# Reshaping a nanobody against a Sporomusa nucleotidyltransferase domain

We start with a 120-residue nanobody, modelled against a polymerase beta nucleotidyltransferase domain-containing protein from Sporomusa.

Target: MMDIHPRHEHIVKTILRRHVPDAAVYAFGSRVALTAKPHSDLDLVIVGKEEIPIHCMHLLEEAFADSDLPFRVDVLDWHVIPDDFRKHIIKCREAICTGDGSR

Starting nanobody: QVQLQESGGGSVQAGGSLRLSCVASGSVDDIFITDWYRQAPGKQRELVAGISSNGYTAYGDFVKGRFTISRDNAKNTVYLQMDSLKPEDTAVYYCAATGYGSLFGGPDYWGHGTQVTVSS

Structure prediction before any mutation:
């Protein structure tokens, strides 16, 4: 569960479904560690079957920058991040689910 | 669509072992993570173990090294080896899968569950 207003979550999901419909997406960082402030960045990892083409990532970043969100959204590609970070994402996924199963 | 079928549940004495199997069928290439969850009567469902398509694993804190998740890609099967079983491990165990395209959510697909009963 992300620490994010439902209206903002809707915007985020709409953009993700448009640009990376075949990828799984996980949040990490302050928004899932319960340390977020209203304007804290939203950190996402994009998990495609293969590396996402760089131009697709740039379009995704641009879509977030052009949105009505009151915070920056940073996106990382699962296939480009270090091995230790992938382990961290898989592990922290569980903490997210136990925080709020309804969201 | 993905279908998941669990097997391997049963009754065992405390200290014993069981191996659960989860066979996936359908669009199996769309699976990013396969998980085992468990739910005891009157309790919330909790993550036991998970394995990603590229082999990263995670375990619930209560496992404390007693269980091991693994995968046989040729058989589209994920296993949960459960050793040193305790009565508190008694629960229905569910296989679950999360596909590519999942946004911030829990698993997209669930099996019907297999009962594990550990007697003292």
């Amino acid at each position: 569960m992300m620490d994010i207003h439902p209206r903002h979550e809707h915007i985020v999901k709409t953009i993700l479904r448009r640009h990376v419909p075949d990828a799984a997406v996980y949040a990490f960082g302050s928004r899932v560690a319960l340390t977020a402030k209203p304007h804290s960045d939203l950190d996402l990892v994009i998990v495609g079957k293969e590396e996402i083409p760089i131009h697709c990532m740039h379009l995704l970043e641009e879509a977030f920058a052009d949105s009505d969100l009151p915070f920056r959204v940073d996106v990382l590609d699962w296939h480009v991040i270090p091995d230790d970070f992938r382990k961290h994402i898989i592990k922290c996924r569980e903490a997210i689910c136990t925080g709020d199963g309804s969201r | 669509q993905v279908q998941l079928q669990e097997s391997g549940g049963g009754s065992v004495q405390a200290g014993g072992s069981l191996r659960l199997s989860c066979v996936a069928s359908g669009s199996v290439d769309d699976i990013f993570i396969t998980d085992w969850y468990r739910q005891a009567p009157g309790k919330q469902r909790e993550l036991v173990a998970g394995i990603s398509s590229n082999g990263y694993t995670a375990y619930g804190d209560f496992v404390k090294g007693r269980f091991t998740i693994s995968r046989d890609n040729a058989k589209n099967t994920v296993y949960l080896q459960m050793d040193s079983l305790k009565p508190e491990d008694t629960a229905v165990y569910y296989c679950a899968a999360t596909g590519y395209g999942s946004l911030f959510g829990g698993p997209d697909y669930w099996g019907h569950g297999t009962q594990v009963t550990v007697s003292s």

All structures here are predictions, and each mutation is judged by comparing computed interfaces, with nothing measured. Numbering runs sequentially along each chain, without an antibody scheme.

The nanobody's CDR3 hydrogen-bonds to the target backbone at A23 and V25, while its L103 and F104 nestle around the target's L16 and V25. CDR1 sets F32 against the target's Y26, V47, W78 and I90, and CDR2 lies along W78 and the helical stretch around I90.

Every mutation is in the nanobody, and each round is compared with the working design, our best so far.

## Round 1

We begin with Y56→H, A58→R and L103→W, and predicted binding is far weaker. Originally, Y56 hydrogen-bonds to the target's D83 and R86, A58 rests on I90, and L103 lies against K13, L16, R17 and V25. The variant cannot be placed reliably, so contacts offer no explanation, and we keep the starting design.

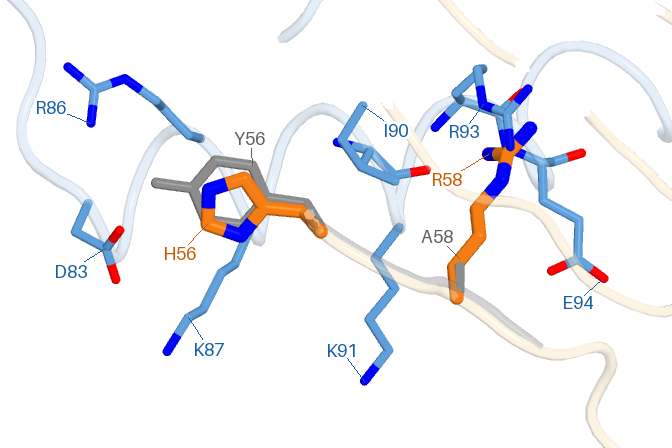
Y56→H and A58→R overlaid on the earlier pose near target R86, I90 and R93, with old side chains gray, new ones orange and target residues blue. Dashes in these pictures mark polar contacts in a single prediction; the text follows the consensus of the predictions, so the two can differ.

## Round 2

Y56→V with L103→I is predicted to be tolerated. Valine gives up the tyrosine's hydrogen bonds but still meets the target's R86, K87 and I90, while isoleucine loses only R17. A new salt bridge from nanobody D61 to target K91 may compensate. With no clear gain, neither mutation is kept.

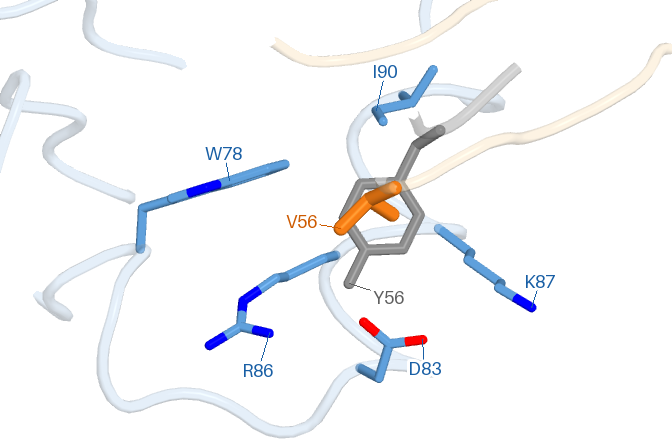
Y56→V beside target W78, D83, R86, K87 and I90.

## Round 3

With D35→V, Y56→F and F104→M, the modelled interaction gets much weaker. Position 35 loses its salt bridge to target R93, and position 56 its hydrogen bonds. Methionine occupies the F104 pocket without reaching the target's Y26 and A27, suggesting that a ring fills it better. We cannot separate these effects, and drop all three.

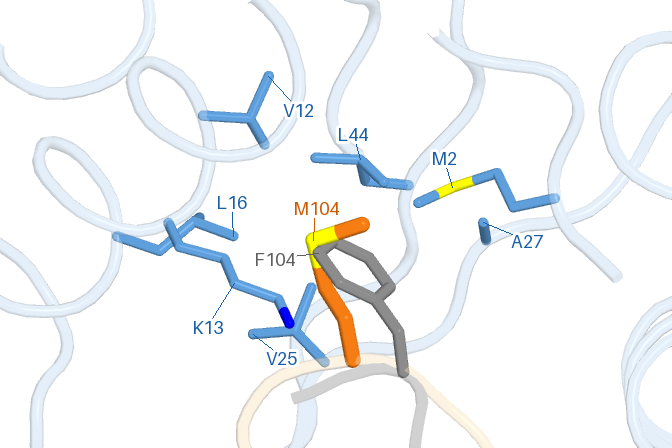
F104→M among target M2, V12, L16, V25 and L44.

## Round 4

G50→L, alone in CDR2, is predicted to diminish binding. Glycine has no consistent contact here. Leucine reaches target I90, but the nanobody's Y56 and A58 both lose that residue, so the added bulk probably displaces useful neighbors. Glycine stays.

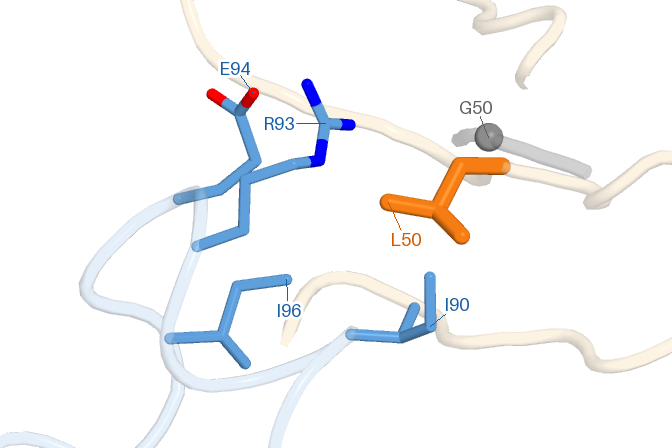
G50→L near target I90, R93 and E94.

## Round 5

Y100→F, G101→A and S102→D together score far below the working design and are discarded. The original CDR3 segment rests on target V47, G48 and K49 and bonds to the backbone of A23 and V25. No dependable pose emerges for the variant, leaving the cause open.

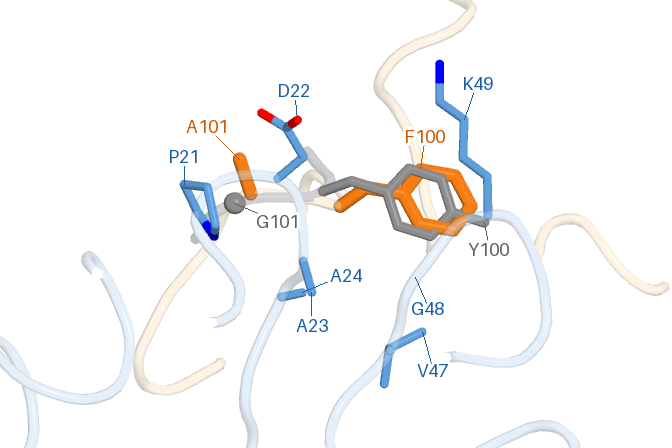
Y100→F and G101→A by target A23, V47, G48 and K49.

## Round 6

The combination N54→D, Y56→V and Y59→F is predicted to boost binding. Where asparagine simply lies against target W78, aspartate makes a hydrogen bond, plausibly accepting it from the indole NH. V56 retains nonpolar contact with W78, R86, K87 and I90, and position 59 remains peripheral. The nanobody's D61 also pairs with target K91. All three enter the working design, sharing the credit.

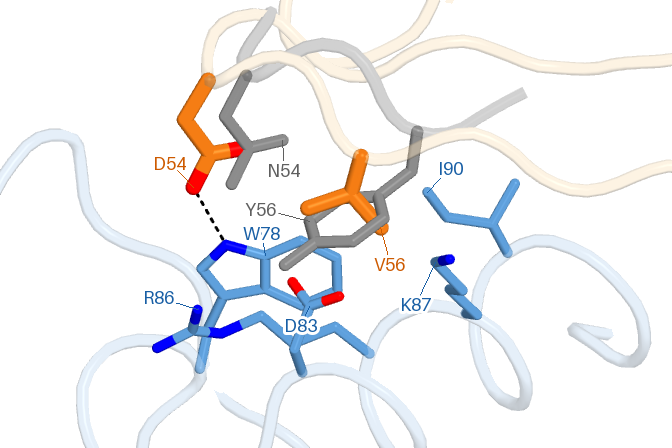
Y56→V and N54→D beside target W78, R86, K87 and I90.

## Round 7

Next come G50→S, F59→W and L103→E, for which predicted binding is weaker. Positions 50 and 59 only graze the target, before and after. Glutamate at 103 forms a salt bridge with target R17 but abandons L16 and V25, perhaps a poor trade on this hydrophobic patch. We keep none of them.

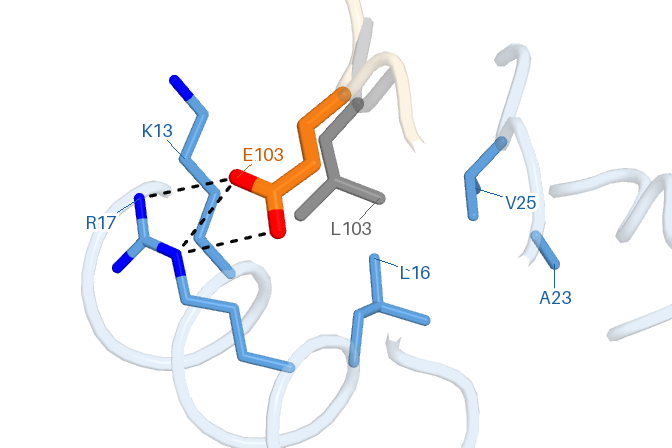
L103→E near target K13, L16, R17 and V25.

## Round 8

S52→T is predicted to be advantageous and is carried forward. Serine only skims the target's W78 and I90, whereas threonine sits against both. Its extra methyl group probably fills a small gap. The nanobody's F32 also gains contact with I90, although V56 loses it.

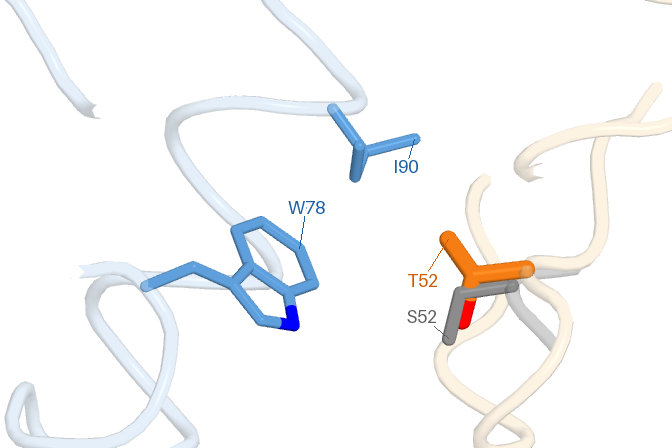
S52→T with target W78 and I90.

## Round 9

I33→L, A58→G and Y100→F score below the working design, so we set them aside. Leucine keeps target R93 but loses Y26, and glycine gives up alanine's contact with K91 and most of that with I90. F100 preserves the tyrosine's contacts, making the other two the likelier causes.

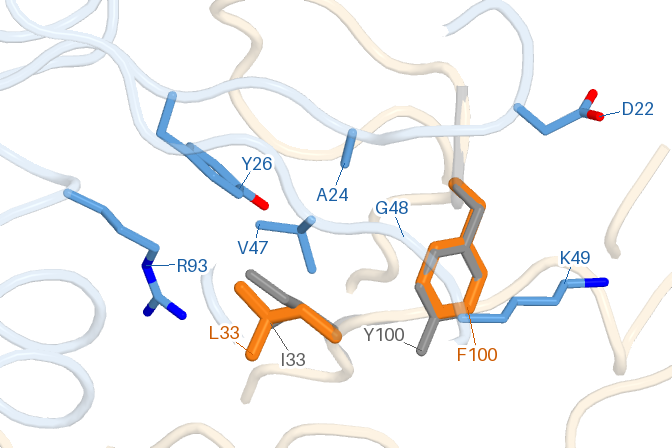
Y100→F and I33→L near target Y26, V47, K49 and R93.

## Round 10

D30→V with F32→G is predicted to be severely damaging. The salt bridge to target K49 disappears, as does the ring touching Y26, V47, W78 and I90. CDR2 contacts loosen too, suggesting that this part of CDR1 supports its neighbors. Both original residues stay.

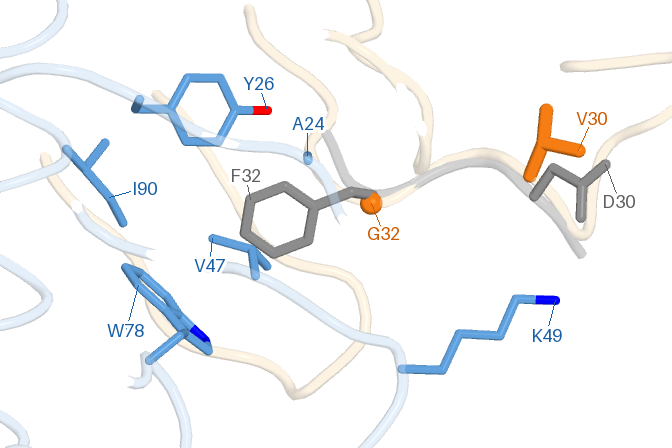
F32→G and D30→V facing target Y26, V47, K49, W78 and I90.

## Round 11

When we make V56→Y and S102→G, the modelled interaction gets weaker, and the pair is dropped. Tyrosine regains its hydrogen bonds to target D83 and R86, and glycine preserves the backbone bond to V25. However, the nanobody's F32 loses I90 and its F104 loses A27. Tyrosine's bulk or glycine's flexibility could be responsible.

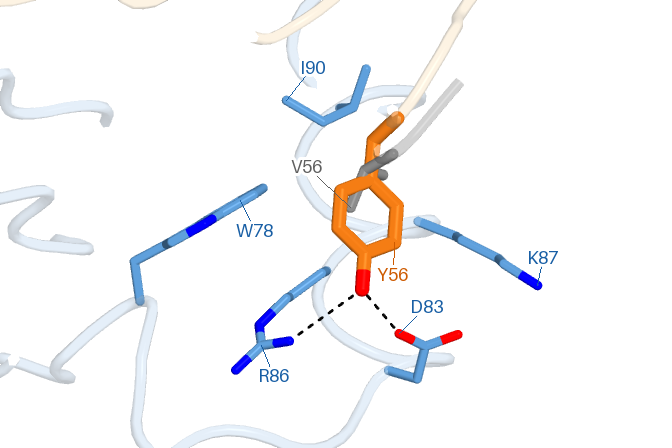
V56→Y beside target W78, D83, R86 and K87.

## Round 12

Predicted binding is stronger with A58→E and T98→V, and both join the working design. Glutamate keeps alanine's contact with target I90, lets go of K91 and adds a salt bridge to R93. Position 98, in CDR3, touches the target only lightly either way. The charge pair is the likelier contributor, though this round does not isolate it.

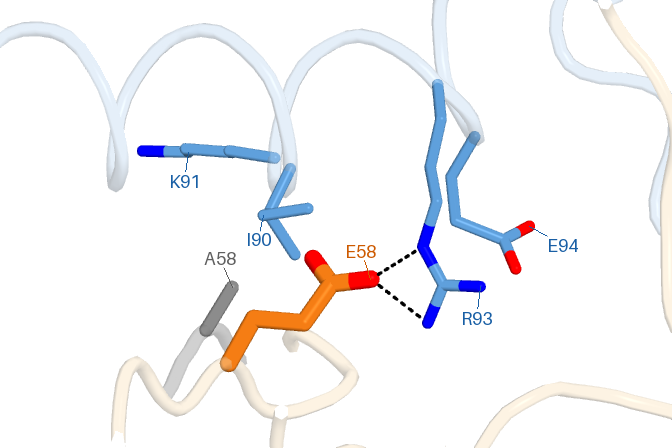
A58→E near target I90, K91 and R93.

## Round 13

E58→G is predicted to be damaging. The salt bridge to target R93 goes, contact with I90 fades, and the nanobody's F32 also slips off I90. Glutamate seems to serve through both its charge and its carbon chain, and we retain it.

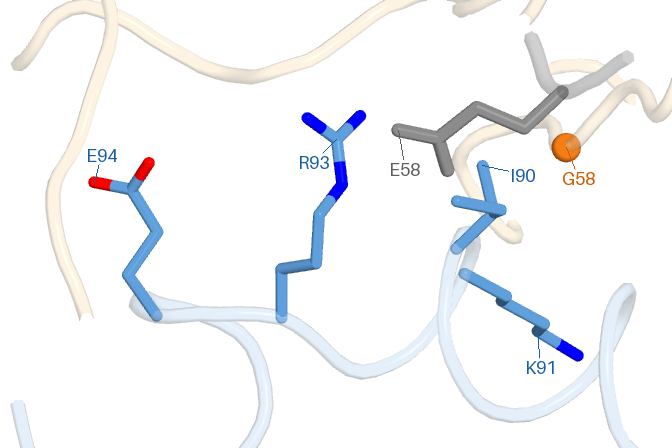
E58→G near target I90, K91 and R93.

## Round 14

G101→M scores below the working design. Methionine merely brushes the target from P21 to A24, and the backbone bond to A23 passes to nanobody Y100, which also bonds to A24. The loop apparently rearranges around the new side chain, so we stay with glycine.

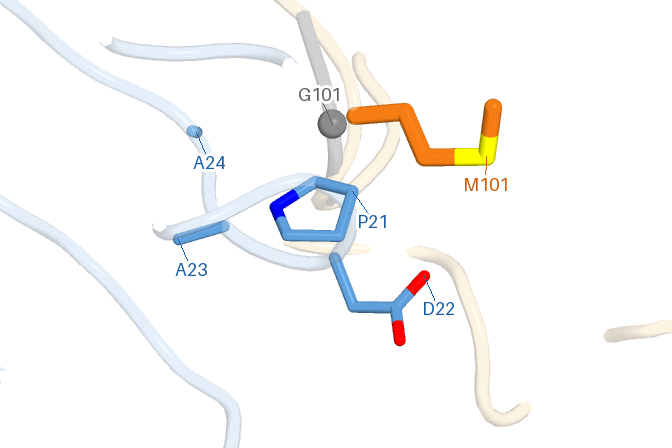
G101→M along target P21, D22, A23 and A24.

## Round 15

T52→S and D54→N, both returns to starting residues, are predicted to diminish binding sharply. Serine loses target I90 and hardly reaches W78, while asparagine still touches W78 but without the hydrogen bond. Small chemical differences evidently matter around this tryptophan. T52 and D54 remain.

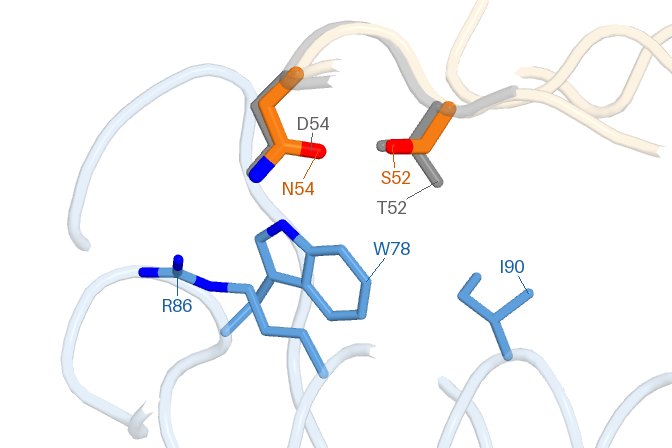
D54→N and T52→S around target W78, R86 and I90.

## Round 16

With F32→I, G50→I and S102→K, predicted binding is much weaker, and we reject the set. The pose shifts, and I32 keeps only target V47 from the ring's contacts. I50 reaches I90 while the nanobody's T52 and V56 lose it, echoing the apparent crowding by leucine. K102 preserves the backbone bond to V25.

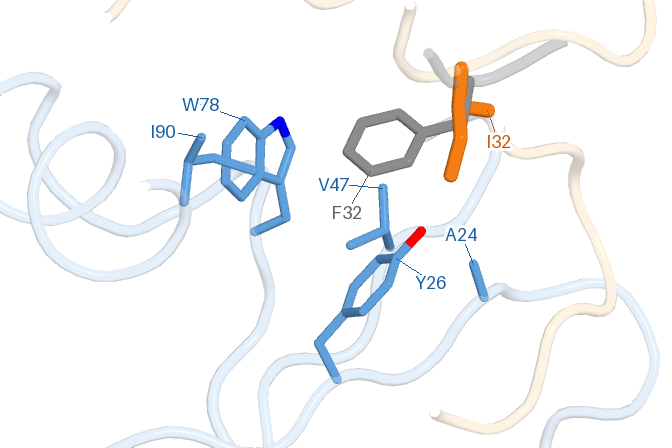
F32→I facing target Y26, V47, W78 and I90.

## What this target wants

The best design comes from round 12 and carries S52→T, N54→D, Y56→V, A58→E, Y59→F and T98→V. It scores far above the start, with a confidently modelled interface.

Final nanobody: QVQLQESGGGSVQAGGSLRLSCVASGSVDDIFITDWYRQAPGKQRELVAGITSDGVTEFGDFVKGRFTISRDNAKNTVYLQMDSLKPEDTAVYYCAAVGYGSLFGGPDYWGHGTQVTVSS

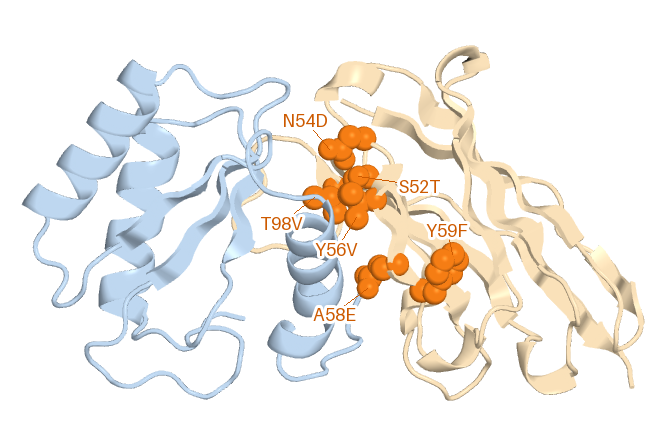
The final complex, with the target pale blue, the nanobody pale orange and the changed side chains as orange spheres.

The predictions favor keeping the nanobody's nonpolar anchors: aromatic rings at 32 and 104, and an aliphatic residue at 103 against the target's L16 and V25. They also favor G101 and S102 lying along the target backbone. Around the target's W78 and I90, compact side chains do well, with threonine at 52, a hydrogen-bonding aspartate at 54 and valine at 56. Acidic residues suit the nearby positive charges, with the nanobody's D30 meeting K49, and its D35 and E58 meeting R93.

The predictions argue against bulk at 50 or 101 and against stripping 58 down to glycine. Less certainly, since these mutations come in combinations, they discourage removing either anchoring ring or putting a charge at 103. Above all, they favor new contacts that leave the neighboring ones in place.